The starting design was a nanobody against NusB, a transcription antitermination factor from Algiphilus. It was modelled against a patch of helices and an adjoining loop, which it met with CDR1, CDR2, CDR3 and part of its framework.

Target: MGGRRTVNDSGAPKGRGQKAQGPSRRGLARRLTVQALYHWLVNEAPAEQILREFREDPGLGRADGNYFDELLRAITADVTHITQTFAPHLDRPLEELDPTERAILLVGTFELMAKPDVPWRVVVNESVNLTKMFGGVDESYRFVNGVLDRVAHDVRAEHVRAGL

Starting design: DVQLQASGGGSVQAGGSLRLSCVASQNISIFNSIGWYRQVPGSQRERVALIFFGGITYAGSVEGRFTISRDNAKNSIYLQMNNLKPEDSAVYYCRAFLDDIYWGQGTQVTVSS

This is the structural model for those sequences.
């Protein structure tokens, strides 16, 4: 019982000298999912074709392929419901949303709705990083943060109130 | 610290070509994404072409006319811009993302009819 939280003179183990550290396997899976959803939203290719094409790229073998597969399948199967969950919090019509931002909101909203094992602040922070990586317009990560914060209050009210 | 130096802007007639270059102060393979954005006065900077984990994406308005490429040995990326149109006139910025966003200085592209 006394060994947990006994990291004395360090910040978090990742906070020291690791500014260039690469993303986790799940973080890479989220990146893949955003890319795949972008293609799905702007092209008419079936999700199964996109899954096959993305999994066959040898540069993508470092991602959690099972998590990528799960995310893409679940989101494309339930896109209307996921969209209805975040759309009330938009400051503009849905059709004016850049497809990259829409893809990021789909992933973040889905994780908030369906992945209680991922803390809501982690979901929001990962979505902000994805927006910084792929964003269609400058500063869109502030918009994504605001929308997903409100979604978290809707779908995880007890965790948000408890700080979980 | 990440520094990005963009060059290659200029004036051309519609239908012409330009090649933009961006030299990074660090090995460009470390970036989670790197590419080109552009800005018309009064608007936000918008993505033109981006190299990222697993791929390349282009704005729909430039697809088929613009090609982004990289040369790791020179720590550089390029934007080959063909069949230029007046609506391509903008300030073009090199942008990279690692743990934060880094911008180069703008280079003006002006396309006259």
């Amino acid at each position: 019982m006394g060994g947990r939280r006994t990291v004395n003179d360090s910040g978090a183990p990742k906070g020291r000298g690791q500014k260039a550290q690469g993303p986790s396997r799940r973080g890479l899976a989220r990146r893949l999912t955003v890319q795949a959803l972008y293609h799905w939203l702007v092209n008419e290719a079936p999700a199964e074709q996109i899954l096959r094409e993305f999994r066959e790229d040898p540069g993508l073998g470092r991602a959690d392929g099972n998590y990528f597969d799960e995310l893409l399948r679940a989101i494309t199967a339930d896109v209307t419901h996921i969209t209805q969950t975040f759309a009330p919090h938009l400051d503009r019509p849905l059709e004016e949303l850049d497809p990259t931002e829409r893809a990021i909101l789909l992933v973040g909203t889905f994780e908030l709705m369906a992945k209680p094992d991922v803390p809501w602040r982690v979901v929001v922070n990962e979505s902000v990083n994805l927006t910084k990586m792929f964003g269609g317009v400058d500063e869109s990560y502030r918009f994504v943060n605001g929308v997903l914060d409100r979604v978290a209050h809707d779908v995880r009210a007890e965790h948000v109130r408890a700080g979980l | 610290d990440v520094q990005l130096q963009a060059s290659g802007g200029g004036s051309v007639q519609a239908g012409g070509s330009l090649r933009l270059s961006c030299v990074a102060s660090q090995n460009i393979s470390i970036f989670n994404s790197i590419g080109w954005y552009r800005q018309v006065p009064g608007s936000q900077r918008e993505r033109v072409a981006l190299i990222f984990f697993g791929g390349i994406t282009y704005a729909g308005s430039v697809e088929g006319r613009f090609t982004i490429s990289r040369d790791n040995a020179k720590n550089s990326i390029y934007l080959q811009m063909n069949n230029l149109k007046p609506e391509d006139s903008a300030v073009y910025y090199c942008r990279a993302f690692l743990d934060d966003i880094y911008w180069g200085q703008g280079t003006q592209v002006t396309v006259s009819s």

All structures and binding outcomes here were computed, not measured. Numbering is sequential along each chain, not an antibody scheme.

In CDR1, N32 and S33 touched target M133. In CDR2, L50 and F52 lay on target F134, while F53 reached target L28 and L32. In CDR3, R95, F97 and I101 gathered around target K132. Framework Y37, Q44, R45 and R47 held the target loop from G135 to D138.

Round 1 made N32Y/G54N, and per the model, binding moved sharply downward. N32 had rested on target M133, and G54 had grazed target Q35 and D57. Both side chains grew, so crowding was possible, but the variant had no reliable pose to inspect.

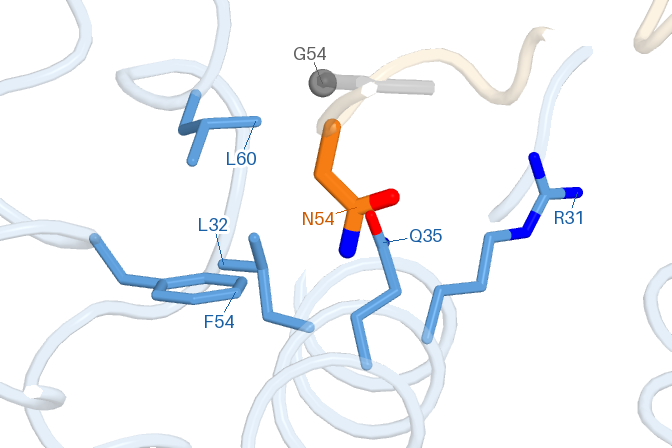
G54N on the earlier pose near target R31, L32 and Q35, with the old side chain gray, the new one orange and target residues blue. These views use one predicted model apiece and draw its polar contacts as dashes; the text counts only contacts that most of the models share.

With I34M/T57N in round 2, the binder was predicted to bind about equally well. Neither residue at CDR1 position 34 steadily touched the target, and N57 in CDR2, like the threonine, only brushed target Y38, now also T100. Such peripheral contacts probably mattered little, and the edits were not kept.

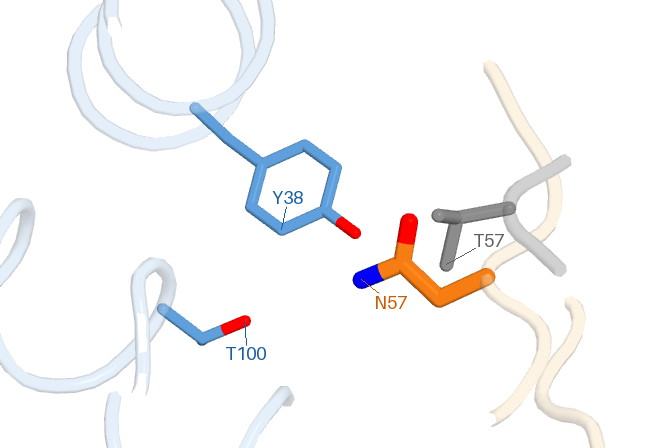
T57N beside target Y38 and T100.

Round 3, T57Y/F97W, produced much looser predicted binding than the running best. F97 had lain against target K132 and M133. The bulkier rings may not have fitted, though no dependable pose emerged to confirm it.

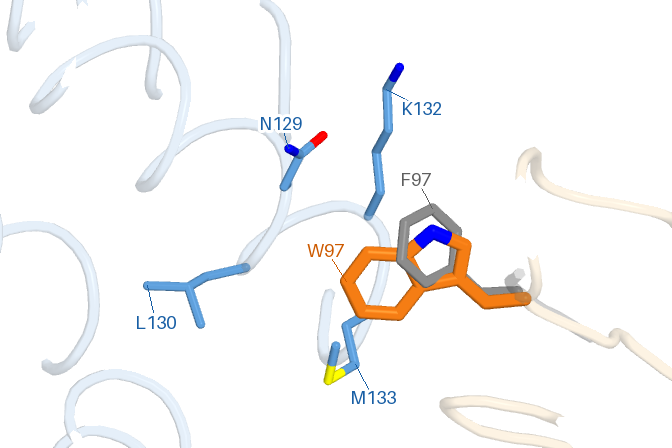
F97W on the earlier pose, near target N129, K132 and M133.

After G54R/I101L in round 4, modelled binding fell steeply, and the pose was uncertain. I101 had packed on target K132 and Y141. Leucine branches differently and might have suited that spot less, but its effect could not be separated from the arginine's.

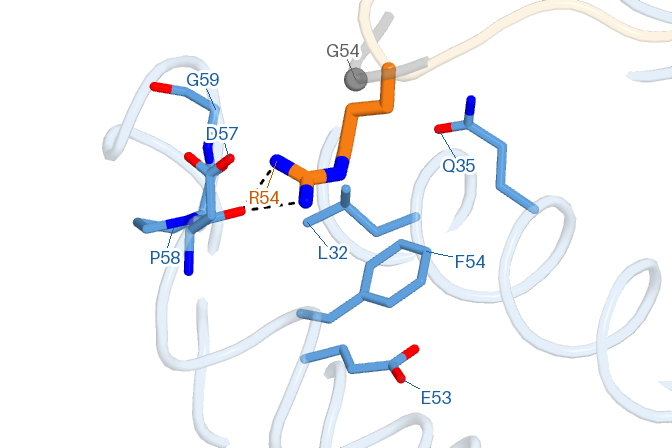
G54R near target Q35, E53 and D57.

With R95W/D99W in round 5, the binder was expected to bind far worse. D99 in CDR3 had no steady partner, but R95 had hydrogen-bonded to the backbone of target K132. Tryptophan could hardly copy arginine's flexible reach, and no convincing pose formed.

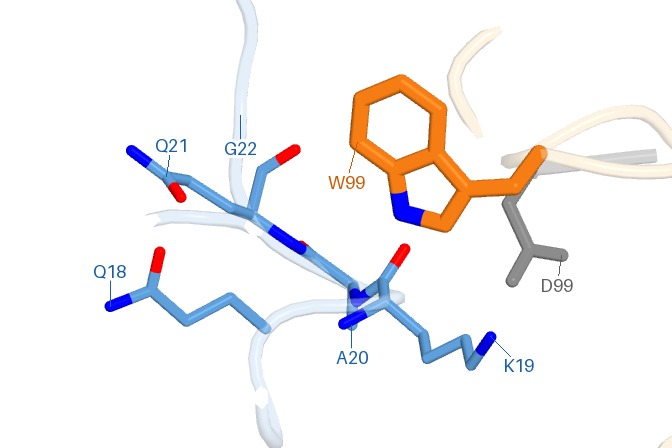
D99W on the earlier pose, near target Q18 to G22.

Round 6, G54E/D99I, gave much weaker predicted binding, again without a trustworthy pose. Neither original residue had a firm contact to lose. Glutamate near target D57 might have been repelled, but the contacts left the result unexplained.

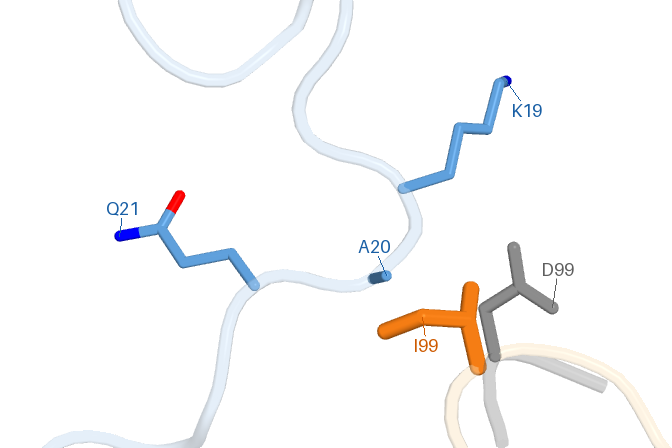
D99I on the earlier pose, near target K19, A20 and Q21.

Round 7 made F52S/F53V, and computed binding went down. F52 had covered target Q35 and F134, and F53 had covered target L28, L32, G59 and L60. The smaller side chains presumably gave up that packing, and no settled pose replaced it.

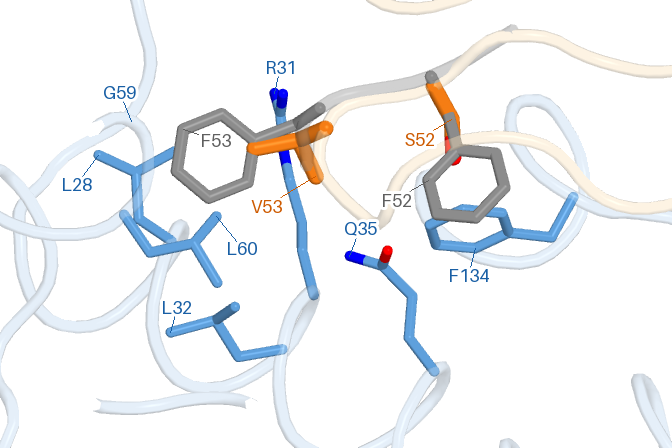
F52S/F53V on the earlier pose, near target L28, L32, Q35 and F134.

With N32E/G54R in round 8, the binder was predicted to bind far better, and this became the running best. E32 kept the packing on target M133 and added a salt bridge to target R31, whereas R54 only skimmed target Q35, D57 and G59. The new charge pair was the likeliest explanation, although neither edit was tried alone.

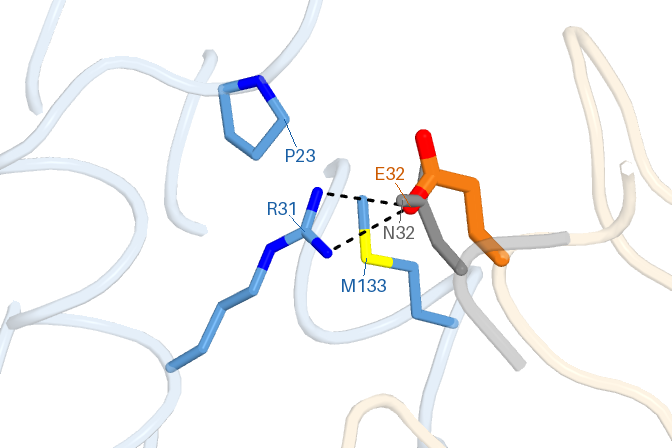
N32E with target P23, R31 and M133.

Round 9, R54I/T57I, produced looser modelled binding than the new running best. I54 packed on target L32, Q35, D57 and G59, and I57 kept the contacts T57 by then made with target Y38 and F134. However, the pose shifted, F53 left target L32 and framework W103 left target D138, which may have outweighed the added packing.

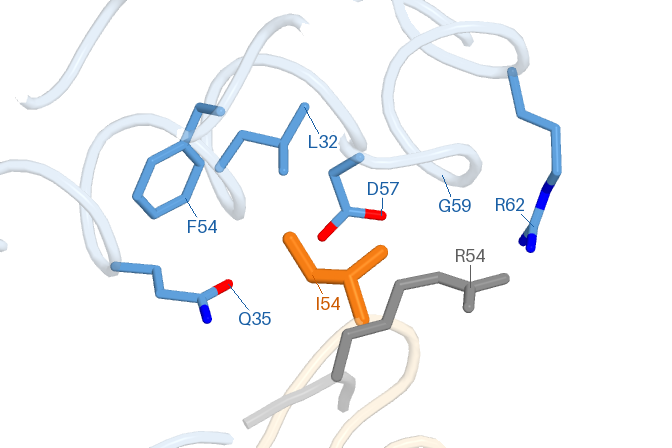
R54I among target L32, Q35, D57 and G59.

After F53P/R54I in round 10, predicted binding dropped a long way. F53 had lain on target L28, R31 and L32, but proline found no steady partner, and I54 touched only lightly. W103 again lost target D138. In this pose, nothing seemed to replace the ring.

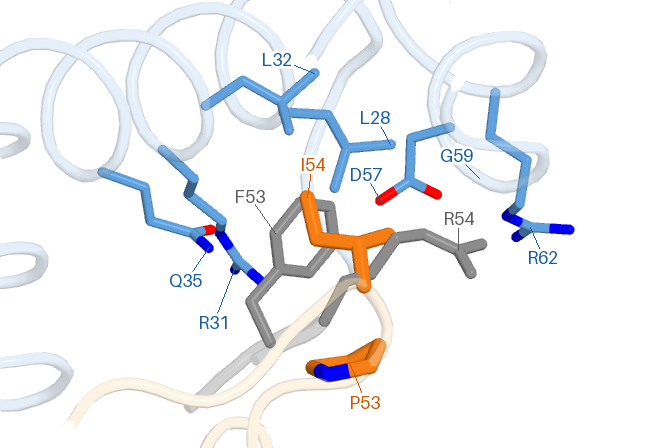
F53P/R54I near target L28, R31, L32 and Q35.

With F52N/R54G in round 11, the binder was expected to bind worse. N52 hydrogen-bonded to target Q35 and stayed on F134, but lacked the phenylalanine's contact with target M133, on which S33 also stopped packing. G54 remained marginal. The new bond apparently did not repay the lost packing.

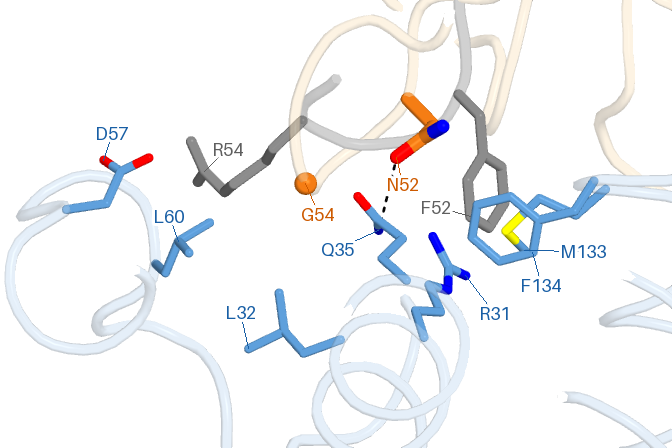
F52N/R54G near target Q35, M133 and F134.

Round 12, F52M/G55N, gave weaker computed binding. M52 stayed on target M133 and F134 and traded Q35 for R31, while N55 turned a faint CDR2 contact with target Q35 into a hydrogen bond. Yet F53 lost target L32 and W103 lost target D138, suggesting a cost beyond the edited positions.

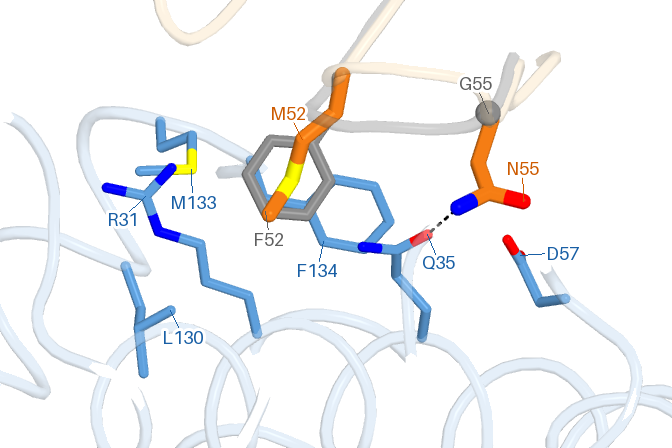
F52M/G55N near target R31, Q35, M133 and F134.

Round 13 made T57S/R95Y, and per the model, binding moved far downward, leaving no credible pose. Serine lacked the methyl group T57 could lay against target Y38 and F134. As in round 5, an aromatic also replaced the arginine bonded to target K132, hinting that this bond mattered.

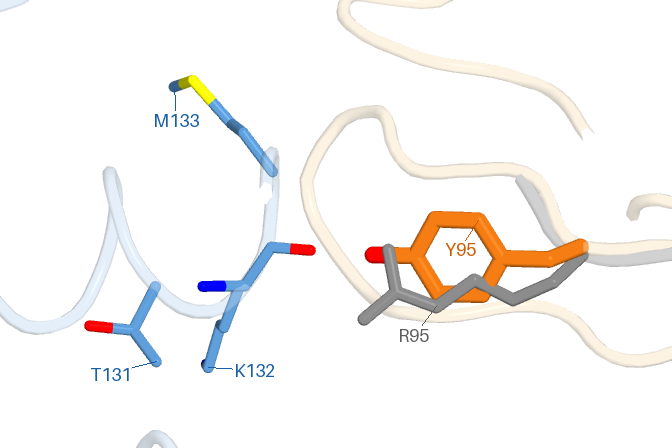
R95Y on the earlier pose, near target T131, K132 and M133.

With F52N/F53P in round 14, the binder was predicted to bind better, and both edits were carried forward. The pose shifted: N52 hydrogen-bonded to the backbone of target F134, and P53 moved off the target leucines that F53 had covered to lie on target R31, M133 and F134. Y37 and R47 gained bonds to the target loop's backbone, while Q44 and R45 lost theirs to D138. Each edit had appeared in a losing pair, so removing both rings with these replacements may have allowed a different fit.

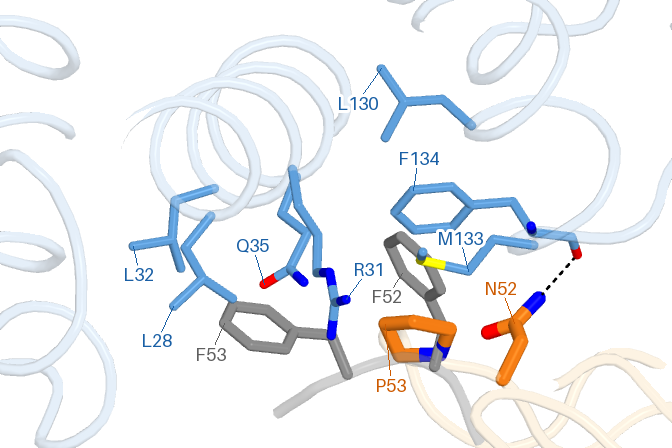
F52N/F53P near target R31, Q35, M133 and F134.

Round 15, P53A/R54I, produced tighter predicted binding and became the running best. The pose shifted again, and A53 settled on target Q35. R54 had by then been hydrogen-bonding to target Y38 and T100; I54 gave up those bonds and packed on target Q35, Y38 and F134. R47 gained a salt bridge to target D98. Unlike in rounds 9 and 10, isoleucine now faced aromatic rings, which plausibly suited its nonpolar side chain.

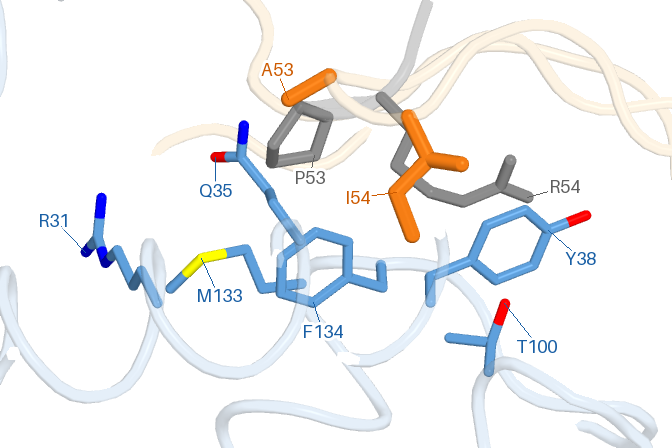
P53A/R54I near target Q35, Y38 and F134.

After N52S/I101T in round 16, modelled binding declined sharply. The shorter S52 touched target F134 without the asparagine's backbone bond, and the polar T101 left target K132 and Y141 for D9. The pose moved and R47 lost target V137. Either edit could have been responsible.

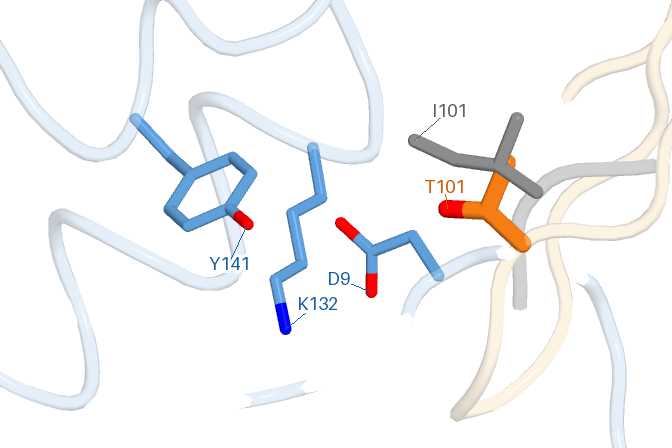
I101T with target D9, K132 and Y141.

With S33A/N52T in round 17, the binder was expected to bind far worse. A33 had no hydroxyl to bond to the backbone of target M133, and T52 lost the bond to that of F134. Both merely packed, and the framework slid back toward its starting contacts. Those hydrogen bonds had probably helped fix the pose.

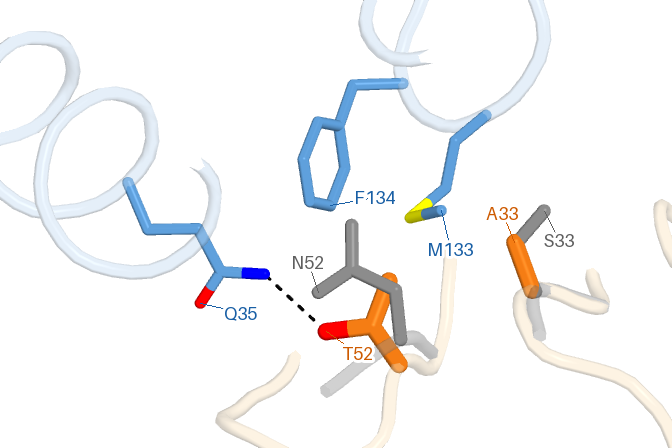
S33A/N52T near target Q35, M133 and F134, with the old binder laid onto the new pose.

Round 18, L50T/A53G, gave much looser computed binding. L50 had rested on target G135 and A53 on target Q35, and neither smaller replacement kept a steady contact. As the pose shifted, E32 left target M133 and R47 lost its salt bridge to target D98, so even modest packing may have held the binder in place.

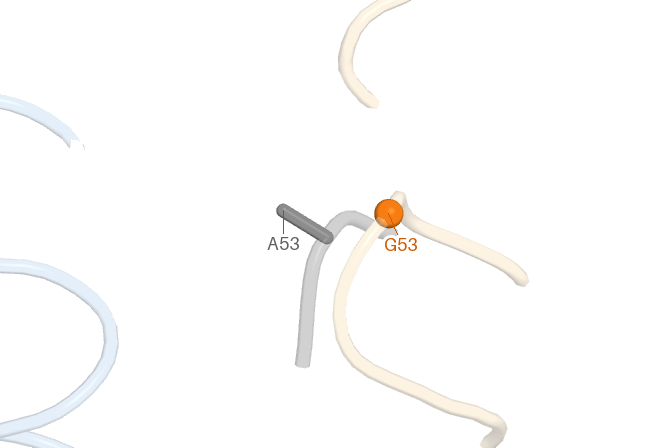
A53G, with the old binder laid onto the new pose and no target residue close enough to draw.

The best design overall came from round 15 and carried N32E/F52N/F53A/G54I relative to the start. It was predicted to bind far better than the starting design, with a confidently modelled interface.

Final design: DVQLQASGGGSVQAGGSLRLSCVASQNISIFESIGWYRQVPGSQRERVALINAIGITYAGSVEGRFTISRDNAKNSIYLQMNNLKPEDSAVYYCRAFLDDIYWGQGTQVTVSS

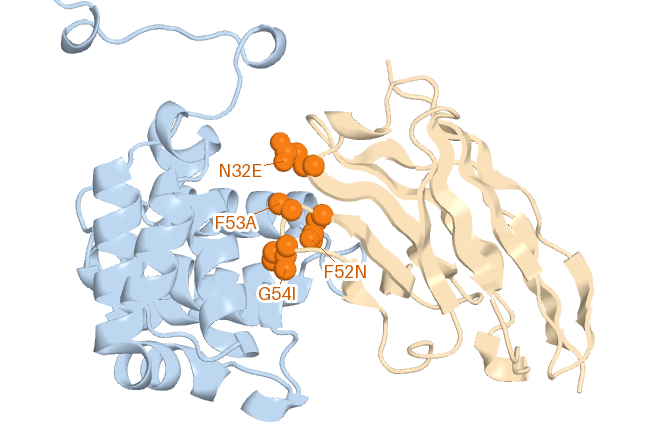
The final complex, with the target pale blue, the binder pale orange and side chains that differ from the start as orange spheres.

For this target, the predictions favored an acid at binder position 32 facing target R31, and side chains that could hydrogen-bond to the exposed backbone of target K132, M133 and F134: R95, S33 and N52, respectively. Nonpolar packing came from a small A53 on target Q35, I54 on target Y38 and F134, L50 on target G135, and F97 and I101 around target K132. The framework also carried the interface, with Y37 and R47 bonding to the target loop's backbone, and R45 and R47 pairing with target E139 and D98.

The predictions went against variants with aromatics at 95, serine or threonine at 52, replacements for I101, or shrinkage at 50 and 53 together. Since edits always came in pairs, these preferences were inferences, and those at positions 52 to 54 depended on their neighbors and on the pose.